Interviewer: The target is the invasion associated locus B (IalB) protein from Acuticoccus: MRSIAALILILFPLSASAQVPQLLQQYGDWEAYRYEANGKTTCYVLTKPKTLAPPNRNHGDVFFFLTTRPGDDVTNEASVLVGYPFAPDSTVTVDIDGREFTMFTKDDGAWVESPADEAQLVAAMRAGSRMTVKGKSARGTETTYTFSLSGVTAGSDRISSGCKN

The starting design is a minibinder of 68 residues: MIEKFLVEQIFTSEFRRVIKKYGPKAEKPLEKQASEFYKIFEELVEEYGEEEGIKLIKEIMEAYAESQ

The predicted pose of the binder on its target:
Amino acid sequence: MRSIAALILILFPLSASAQVPQLLQQYGDWEAYRYEANGKTTCYVLTKPKTLAPPNRNHGDVFFFLTTRPGDDVTNEASVLVGYPFAPDSTVTVDIDGREFTMFTKDDGAWVESPADEAQLVAAMRAGSRMTVKGKSARGTETTYTFSLSGVTAGSDRISSGCKN
Amino acid sequence: MIEKFLVEQIFTSEFRRVIKKYGPKAEKPLEKQASEFYKIFEELVEEYGEEEGIKLIKEIMEAYAESQ
């Protein structure tokens, strides 16, 4: 009786667990995921930096994303997540093959303001091999991250086709 | 952490969509209030859930943008 009741209680909490992103596939240095929550499907590709500067600081988890949400008409939305708050009113810069793009910051995230600029950034990512991202923390540390673009085209294409309703 | 960021992405997408809909005259007023709108969004999601919170914050930002 006690063992059966304990087993039932354990199963119930596990069954009520929050949604977990599902790995679809690795594409080079980029991982593609699907996430289902609140009746919405989100697909994204992300990668971690190859290098982090300054090297003797805790940057937390740092990711670059491309996100597709078909229900919201969002395709290849570029964003950066870092493990610290960005300096208020600061911008993040992205350099690919000498082309610069600007992202606005909000807490620990950065996004491209203009859809036209975002499309140009994504096109540069698909054509390039390496991307350098620079920002400034709320504590005043200037940060530099390098990312591989190996696999971003295949990953981006997968989340477009793999996220259709 | 990533799941919270996915919700933040949704807010940012709606914020950008409102700026696009109401044009340059609304852009600076909306940007000036961005932190307050995000705080309201977090409260709405906590109170009503993500789906209703997203709907409500969009309506609030649109009403504000239209008044500019």

Where do they meet?

Designer: The binder's first helix lies across target strands that carry aromatic residues, including Tyr35, Phe65 and Trp111, and polar ones, including Thr67, Arg69, Glu77 and Ser79. Its second helix passes the target's Lys106 and Glu113, and its third reaches Asn38. All structures and outcomes here are computed, not measured, with effects on binding judged from predicted complexes. Each variant is compared with the template, meaning the best design so far.

Interviewer: What happens with valine in place of Ser13, in the binder's first helix?

Designer: It comes out behind in the prediction. Ser13 hydrogen-bonds to the target's Arg69 and Glu77, whereas the valine variant cannot be placed on the target with confidence. Valine has no hydroxyl, so the loss of those bonds is a likely cause.

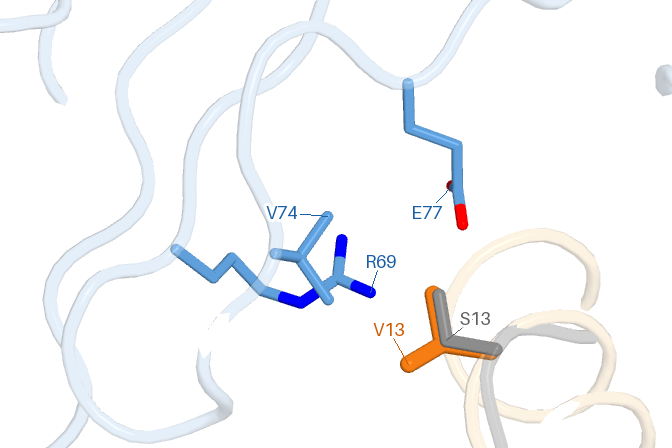
Valine (orange) in place of Ser13 (gray), laid onto the template's pose, with the target's Arg69, Val74 and Glu77 in blue. Only one of the repeated predictions is pictured each time, with dashes for its possible hydrogen bonds; the description keeps to bonds found in a majority of the models.

Interviewer: And threonine in place of Leu6, in the same helix?

Designer: That variant falls behind. Leu6 rests against the target's Tyr35 and Tyr44, and with threonine no reliable complex emerges. A shorter, more polar side chain probably covers those rings less well.

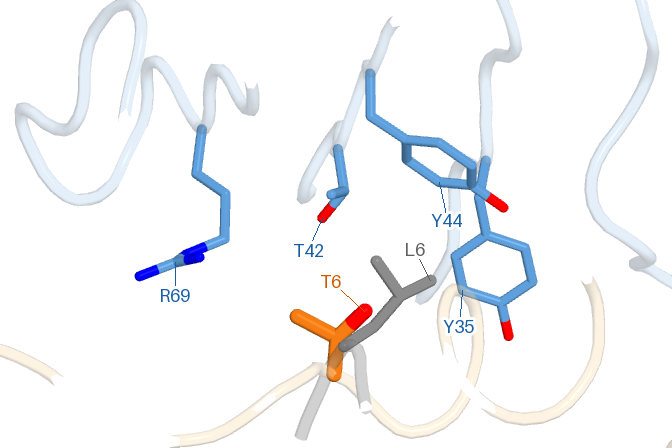
Threonine in place of Leu6, near the target's Tyr35, Thr42, Tyr44 and Arg69.

Interviewer: What about lysine in place of Glu27, in the second helix?

Designer: The prediction puts it ahead, and it becomes the template. Glu27 sits close to the target's Glu113, one negative charge beside another, while Lys27 forms a salt bridge with that residue. Turning repulsion into attraction plausibly explains the gain.

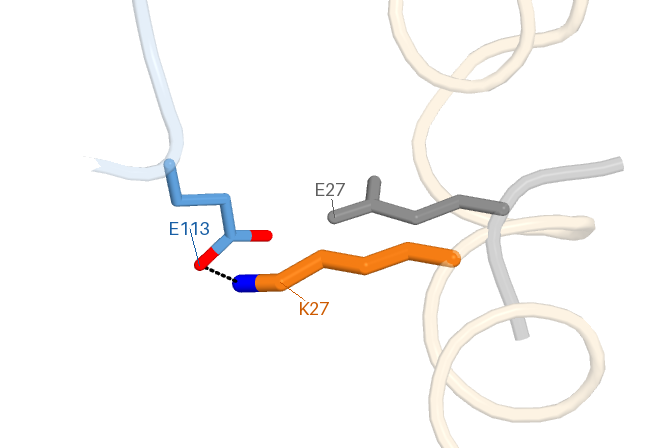
Lysine in place of Glu27, with the target's Glu113.

Interviewer: How does lysine in place of Glu8 fare, in the first helix?

Designer: It comes out behind. In the template, Glu8 lies near the target's acidic Asp107 and Asp108, but also forms a salt bridge with Lys106 and touches Trp111. The variant has no dependable placement. Lysine might suit the aspartates, yet losing the bridge to Lys106 may cost more.

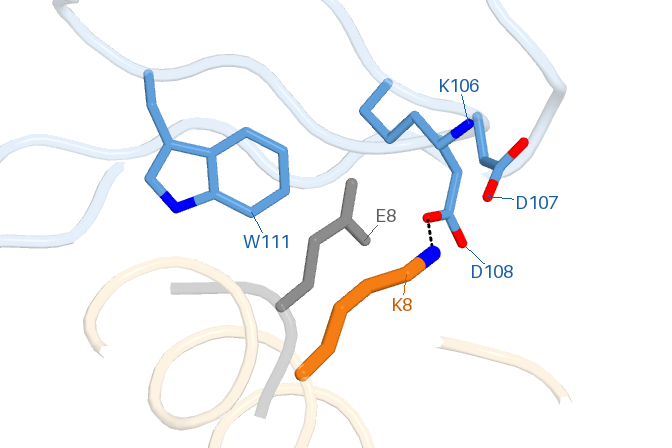
Lysine in place of Glu8, among the target's Lys106, Asp107, Asp108 and Trp111.

Interviewer: Further along that helix, what does tryptophan in place of Arg17 do?

Designer: It drops far behind in the prediction. Arg17 hydrogen-bonds to the backbone of the target's Asp72, and with tryptophan the binder's position becomes uncertain. A rigid ring system presumably cannot reproduce the reach of arginine's flexible chain and polar tip.

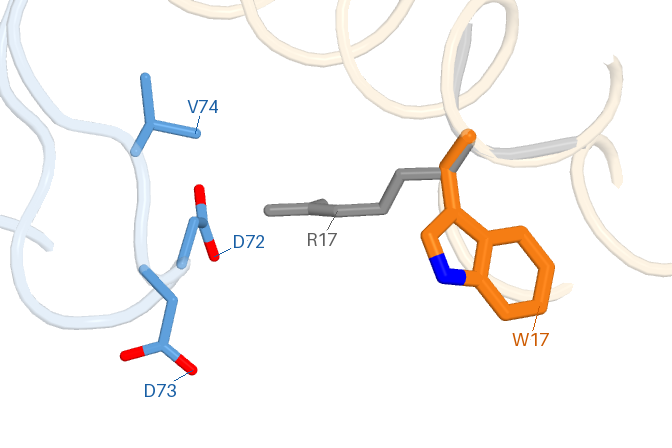
Tryptophan in place of Arg17, laid onto the template's pose beside the target's Asp72, Asp73 and Val74.

Interviewer: And glutamate in place of the binder's Ser13?

Designer: That comes out far behind. No trustworthy arrangement is predicted, so the reason is an inference. Glutamate could attract one of serine's target partners, Arg69, but it is longer and would bring negative charge toward the other, Glu77.

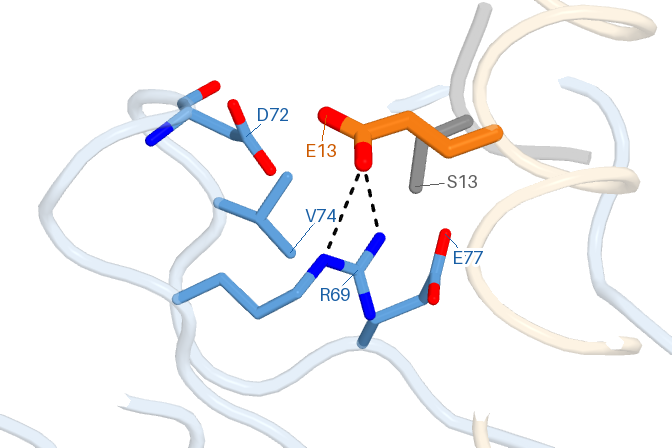
Glutamate in place of Ser13, with the target's Arg69, Asp72, Val74 and Glu77.

Interviewer: What about methionine in place of Ser13?

Designer: This variant also lands far behind, again without a convincing complex. Methionine is long and cannot replace serine's hydrogen bonds. Together with valine and glutamate, it suggests that the position needs a small side chain able to both donate and accept such bonds.

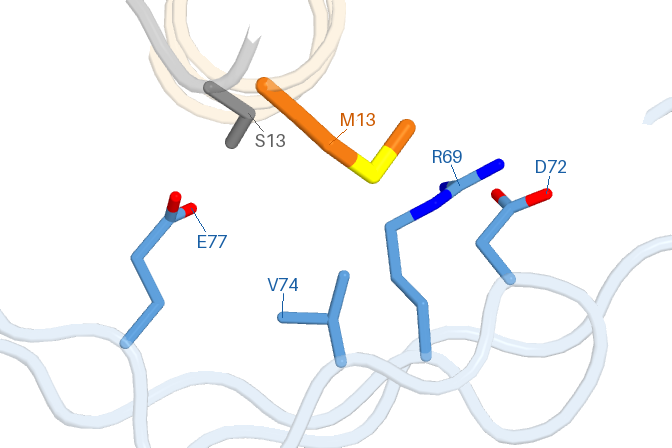
Methionine in place of Ser13, with the target's Arg69, Asp72, Val74 and Glu77.

Interviewer: In the second helix, what follows from glutamate in place of Ala34?

Designer: It comes out about level, so the template keeps alanine. Ala34 has no consistent contact with the target, while glutamate reaches the target's Lys106. Despite the opposite charges, no salt bridge is predicted between them, and the added contact brings no evident benefit.

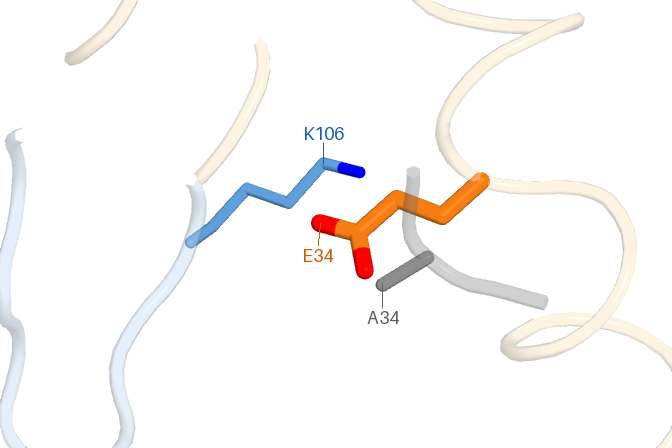
Glutamate in place of Ala34, with the target's Lys106.

Interviewer: How about glutamine in place of the binder's Glu8?

Designer: The prediction leaves it far behind, with the binder's placement unresolved. Glutamine keeps roughly glutamate's shape but removes the charge that pairs with the target's Lys106. Both substitutions here give up that salt bridge, which suggests it matters, though the contacts do not explain why glutamine fares worse than lysine.

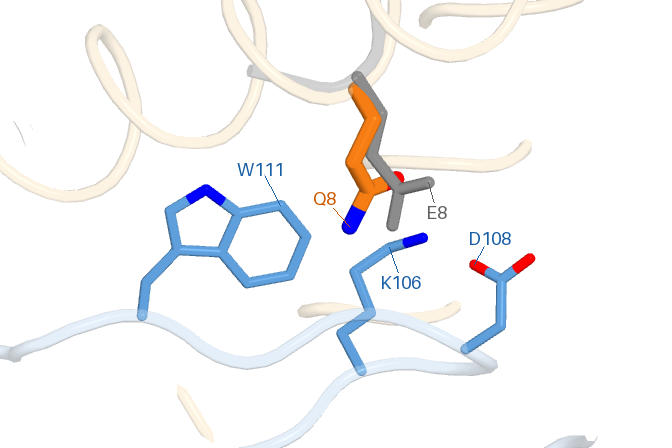
Glutamine in place of Glu8, laid onto the template's pose near the target's Lys106, Asp108 and Trp111.

Interviewer: And tyrosine in place of Arg16, in the first helix?

Designer: It comes out far behind. Arg16 forms salt bridges with the target's Glu77 and Glu118, and hydrogen-bonds to the backbone of Val112 and Glu113. The variant yields no reliable complex, probably because a neutral ring with a lone hydroxyl cannot sustain that network.

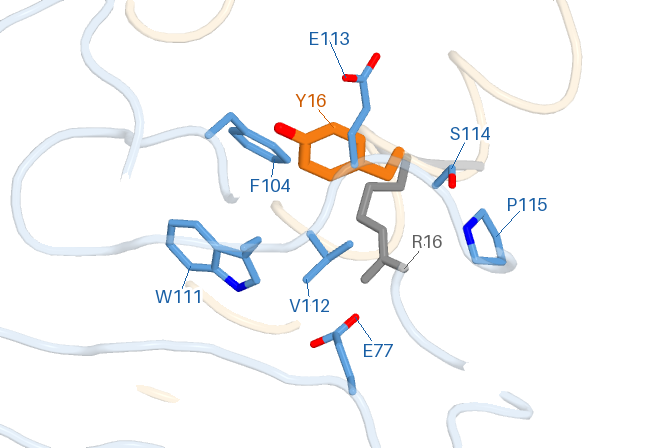
Tyrosine in place of Arg16, laid onto the template's pose, with target residues including Glu77, Phe104, Val112 and Glu113.

Interviewer: What happens with arginine in place of Ile10, also in that helix?

Designer: It moves far ahead in the prediction and joins Lys27 in the template. Ile10 simply leans against the target's Arg69. Arginine keeps that contact and adds a salt bridge to the target's Asp72, which appears to outweigh the nearby positive charges of Lys40 and Arg69. Elsewhere, the binder's Glu8 and Glu51 gain packing against the target's Lys106 and Lys40, respectively, so the benefit may extend beyond the substitution itself.

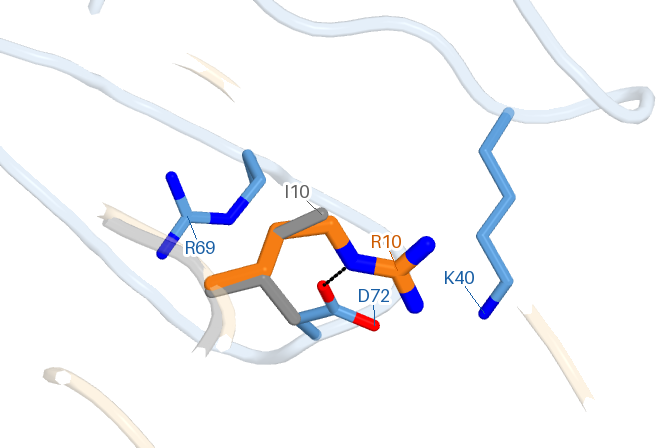
Arginine in place of Ile10, with the target's Lys40, Arg69 and Asp72.

Interviewer: Near the start of the helix, how does tryptophan in place of Phe5 do?

Designer: It falls behind the new template. Either ring sits against the target's Phe65, Ser79, Val80, Leu81, Gly109 and Trp111. With tryptophan, however, the binder's Ile2 loses the target's Phe63, and the binder's Glu3 loses Pro21. The larger ring may nudge this end of the helix out of position.

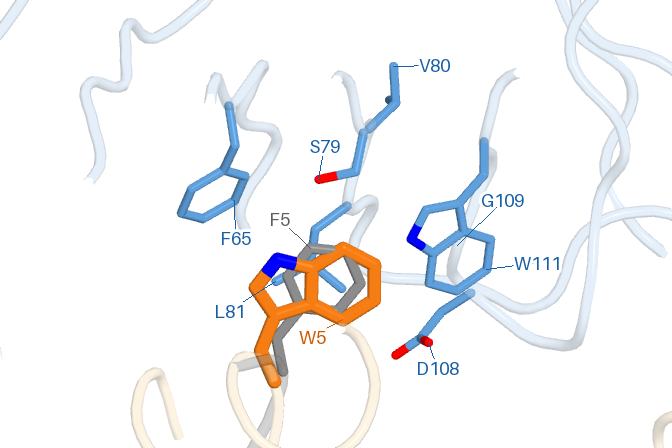
Tryptophan in place of Phe5, among target residues including Phe65, Leu81, Gly109 and Trp111.

Interviewer: One turn along, what about methionine in place of Gln9?

Designer: That comes out behind. Gln9 hydrogen-bonds to the target's Thr67, Arg69 and Ser79. Methionine touches Phe65 and Thr67 but makes none of those bonds. The binder's Glu3 also loses the target's Pro21, and Glu8 loses its packing and salt bridge with Lys106. Nonpolar contact seems a poor exchange for the amide's bonds.

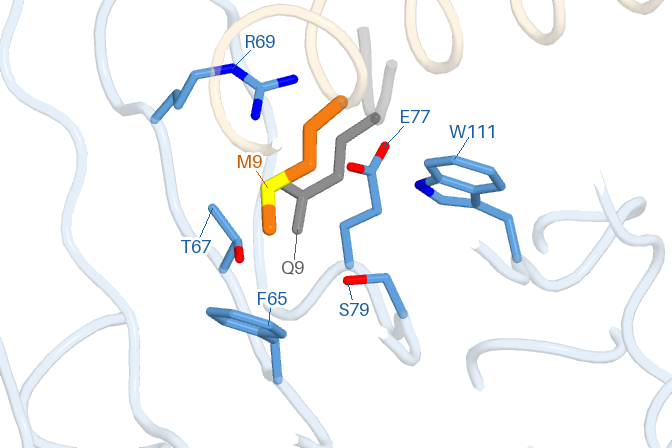
Methionine in place of Gln9, with target residues including Phe65, Thr67, Arg69 and Ser79.

Interviewer: And phenylalanine in place of Gln9?

Designer: The prediction puts it far behind and gives no clear docking arrangement. Like methionine, phenylalanine lacks glutamine's hydrogen-bonding groups, and its rigid bulk is probably harder to accommodate.

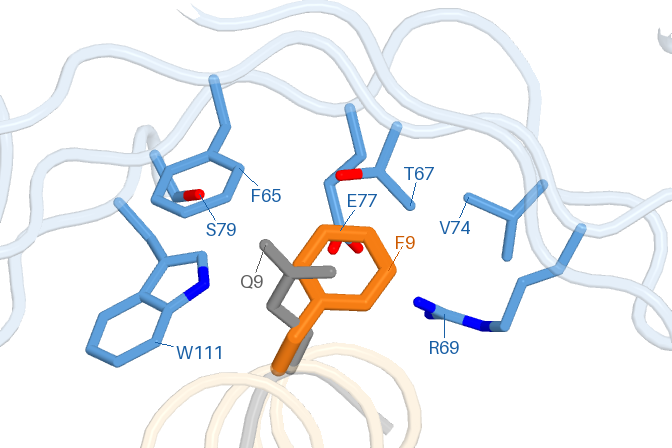
Phenylalanine in place of Gln9, laid onto the template's pose, with target residues including Phe65, Thr67, Arg69 and Ser79.

Interviewer: What does tyrosine in place of the binder's Arg10 give?

Designer: A variant that comes out far behind, so arginine stays. Tyrosine lies against the target's Lys40 and Arg69 and hydrogen-bonds to Thr42, but the salt bridge to Asp72 is gone. That aspartate now has the binder's negative Glu14 close by. The binder's Glu8 also loses its hold on the target's Lys106, and Arg16 its bond to the Glu113 backbone. As with isoleucine, packing here seems worth less than pairing with Asp72.

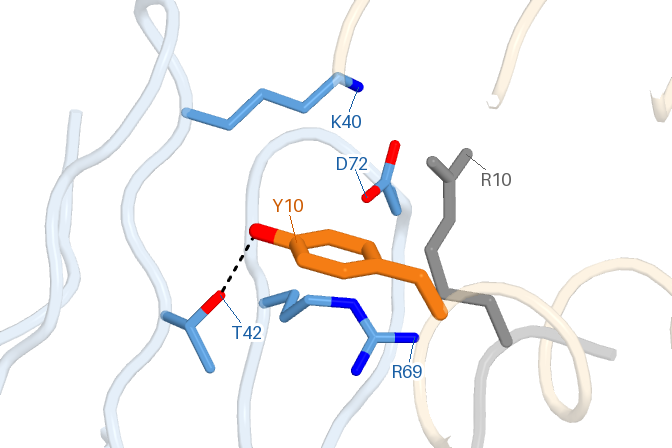
Tyrosine in place of Arg10, with the target's Lys40, Thr42, Arg69 and Asp72.

Interviewer: In the second helix, how about phenylalanine in place of Glu31?

Designer: It comes out ahead in the prediction and is carried into the template. Glu31 holds a negative charge near the target's Glu113. Phenylalanine removes that charge and settles against the target's Phe104 and Glu113. Both the relief of repulsion and the new packing could contribute.

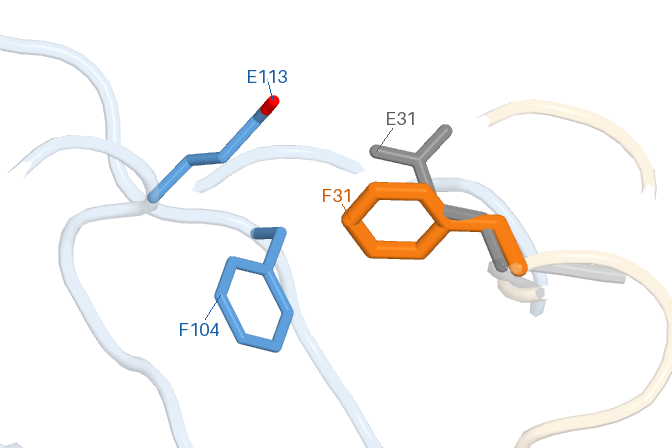
Phenylalanine in place of Glu31, with the target's Phe104 and Glu113.

Interviewer: And valine in place of that Phe31?

Designer: Valine falls behind. It makes no lasting contact with the target, whereas the ring reaches Phe104 and Glu113. Since both side chains are uncharged, phenylalanine's packing appears to add something beyond removing the acid.

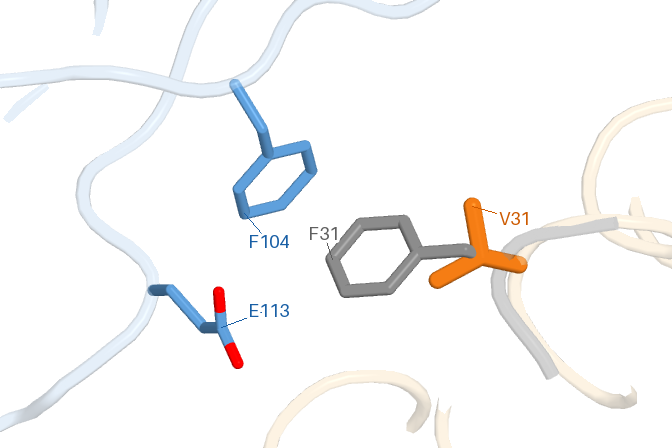
Valine in place of Phe31, with the target's Phe104 and Glu113.

Interviewer: What about isoleucine in place of Thr12, in the first helix?

Designer: The prediction is essentially unchanged, and the template keeps threonine. Both side chains contact the target's Phe104 and Trp111, although with isoleucine the binder's Phe5 loses touch with the target's Val80. Their shared branched shape may matter more here than threonine's hydroxyl.

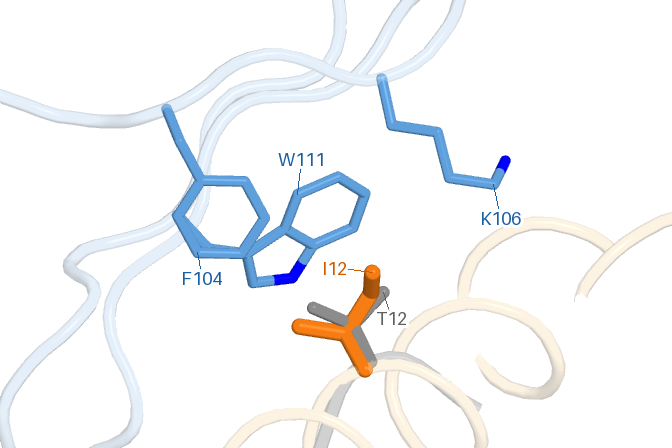
Isoleucine in place of Thr12, with the target's Phe104, Lys106 and Trp111.

Interviewer: Which design stands best overall?

Designer: The one with arginine in place of Ile10, lysine in place of Glu27 and phenylalanine in place of Glu31. It comes out far ahead of the start, with a confidently predicted interface. Its sequence is: MIEKFLVEQRFTSEFRRVIKKYGPKAKKPLFKQASEFYKIFEELVEEYGEEEGIKLIKEIMEAYAESQ

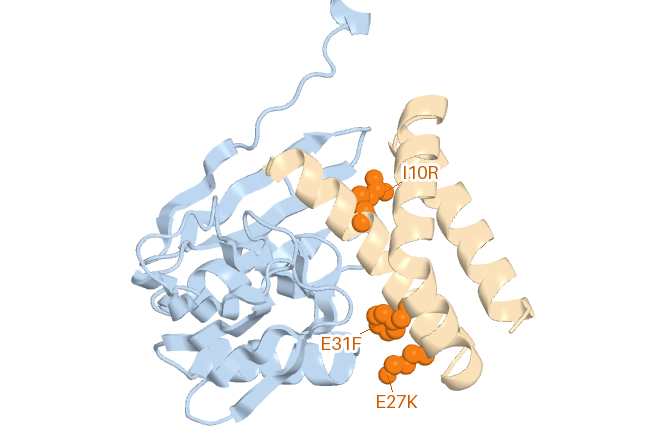
The whole final complex, with the target pale blue, the binder pale orange and the side chains that differ from the start as orange spheres.

Interviewer: So what does this target want from a binder?

Designer: The predictions favor a first helix that carries most of the interface, beginning with fitted hydrophobic side chains: Phe5 against the target's Phe65, Leu81 and Trp111, and Leu6 against its Tyr35 and Tyr44. Further along, they favor precise polar contacts, with the amide of Gln9 meeting the target's Thr67, Arg69 and Ser79, and the small hydroxyl of Ser13 meeting its Arg69 and Glu77.

They also favor matched charges. The binder's Arg10, Arg16 and Lys27 pair with the target's acids, Arg17 bonds to its backbone, and Glu8 stays negative opposite its Lys106. Binder position 31 does best with a ring that reaches the target's Phe104, while position 12 tolerates isoleucine and position 34 glutamate.

The predictions argue against enlarging Phe5 or Ser13, shortening Leu6 or Phe31, and putting acids beside the target's Glu113. They also disfavor removing the negative charge of the binder's Glu8, or trading its Gln9 or interface arginines for side chains that offer mainly packing.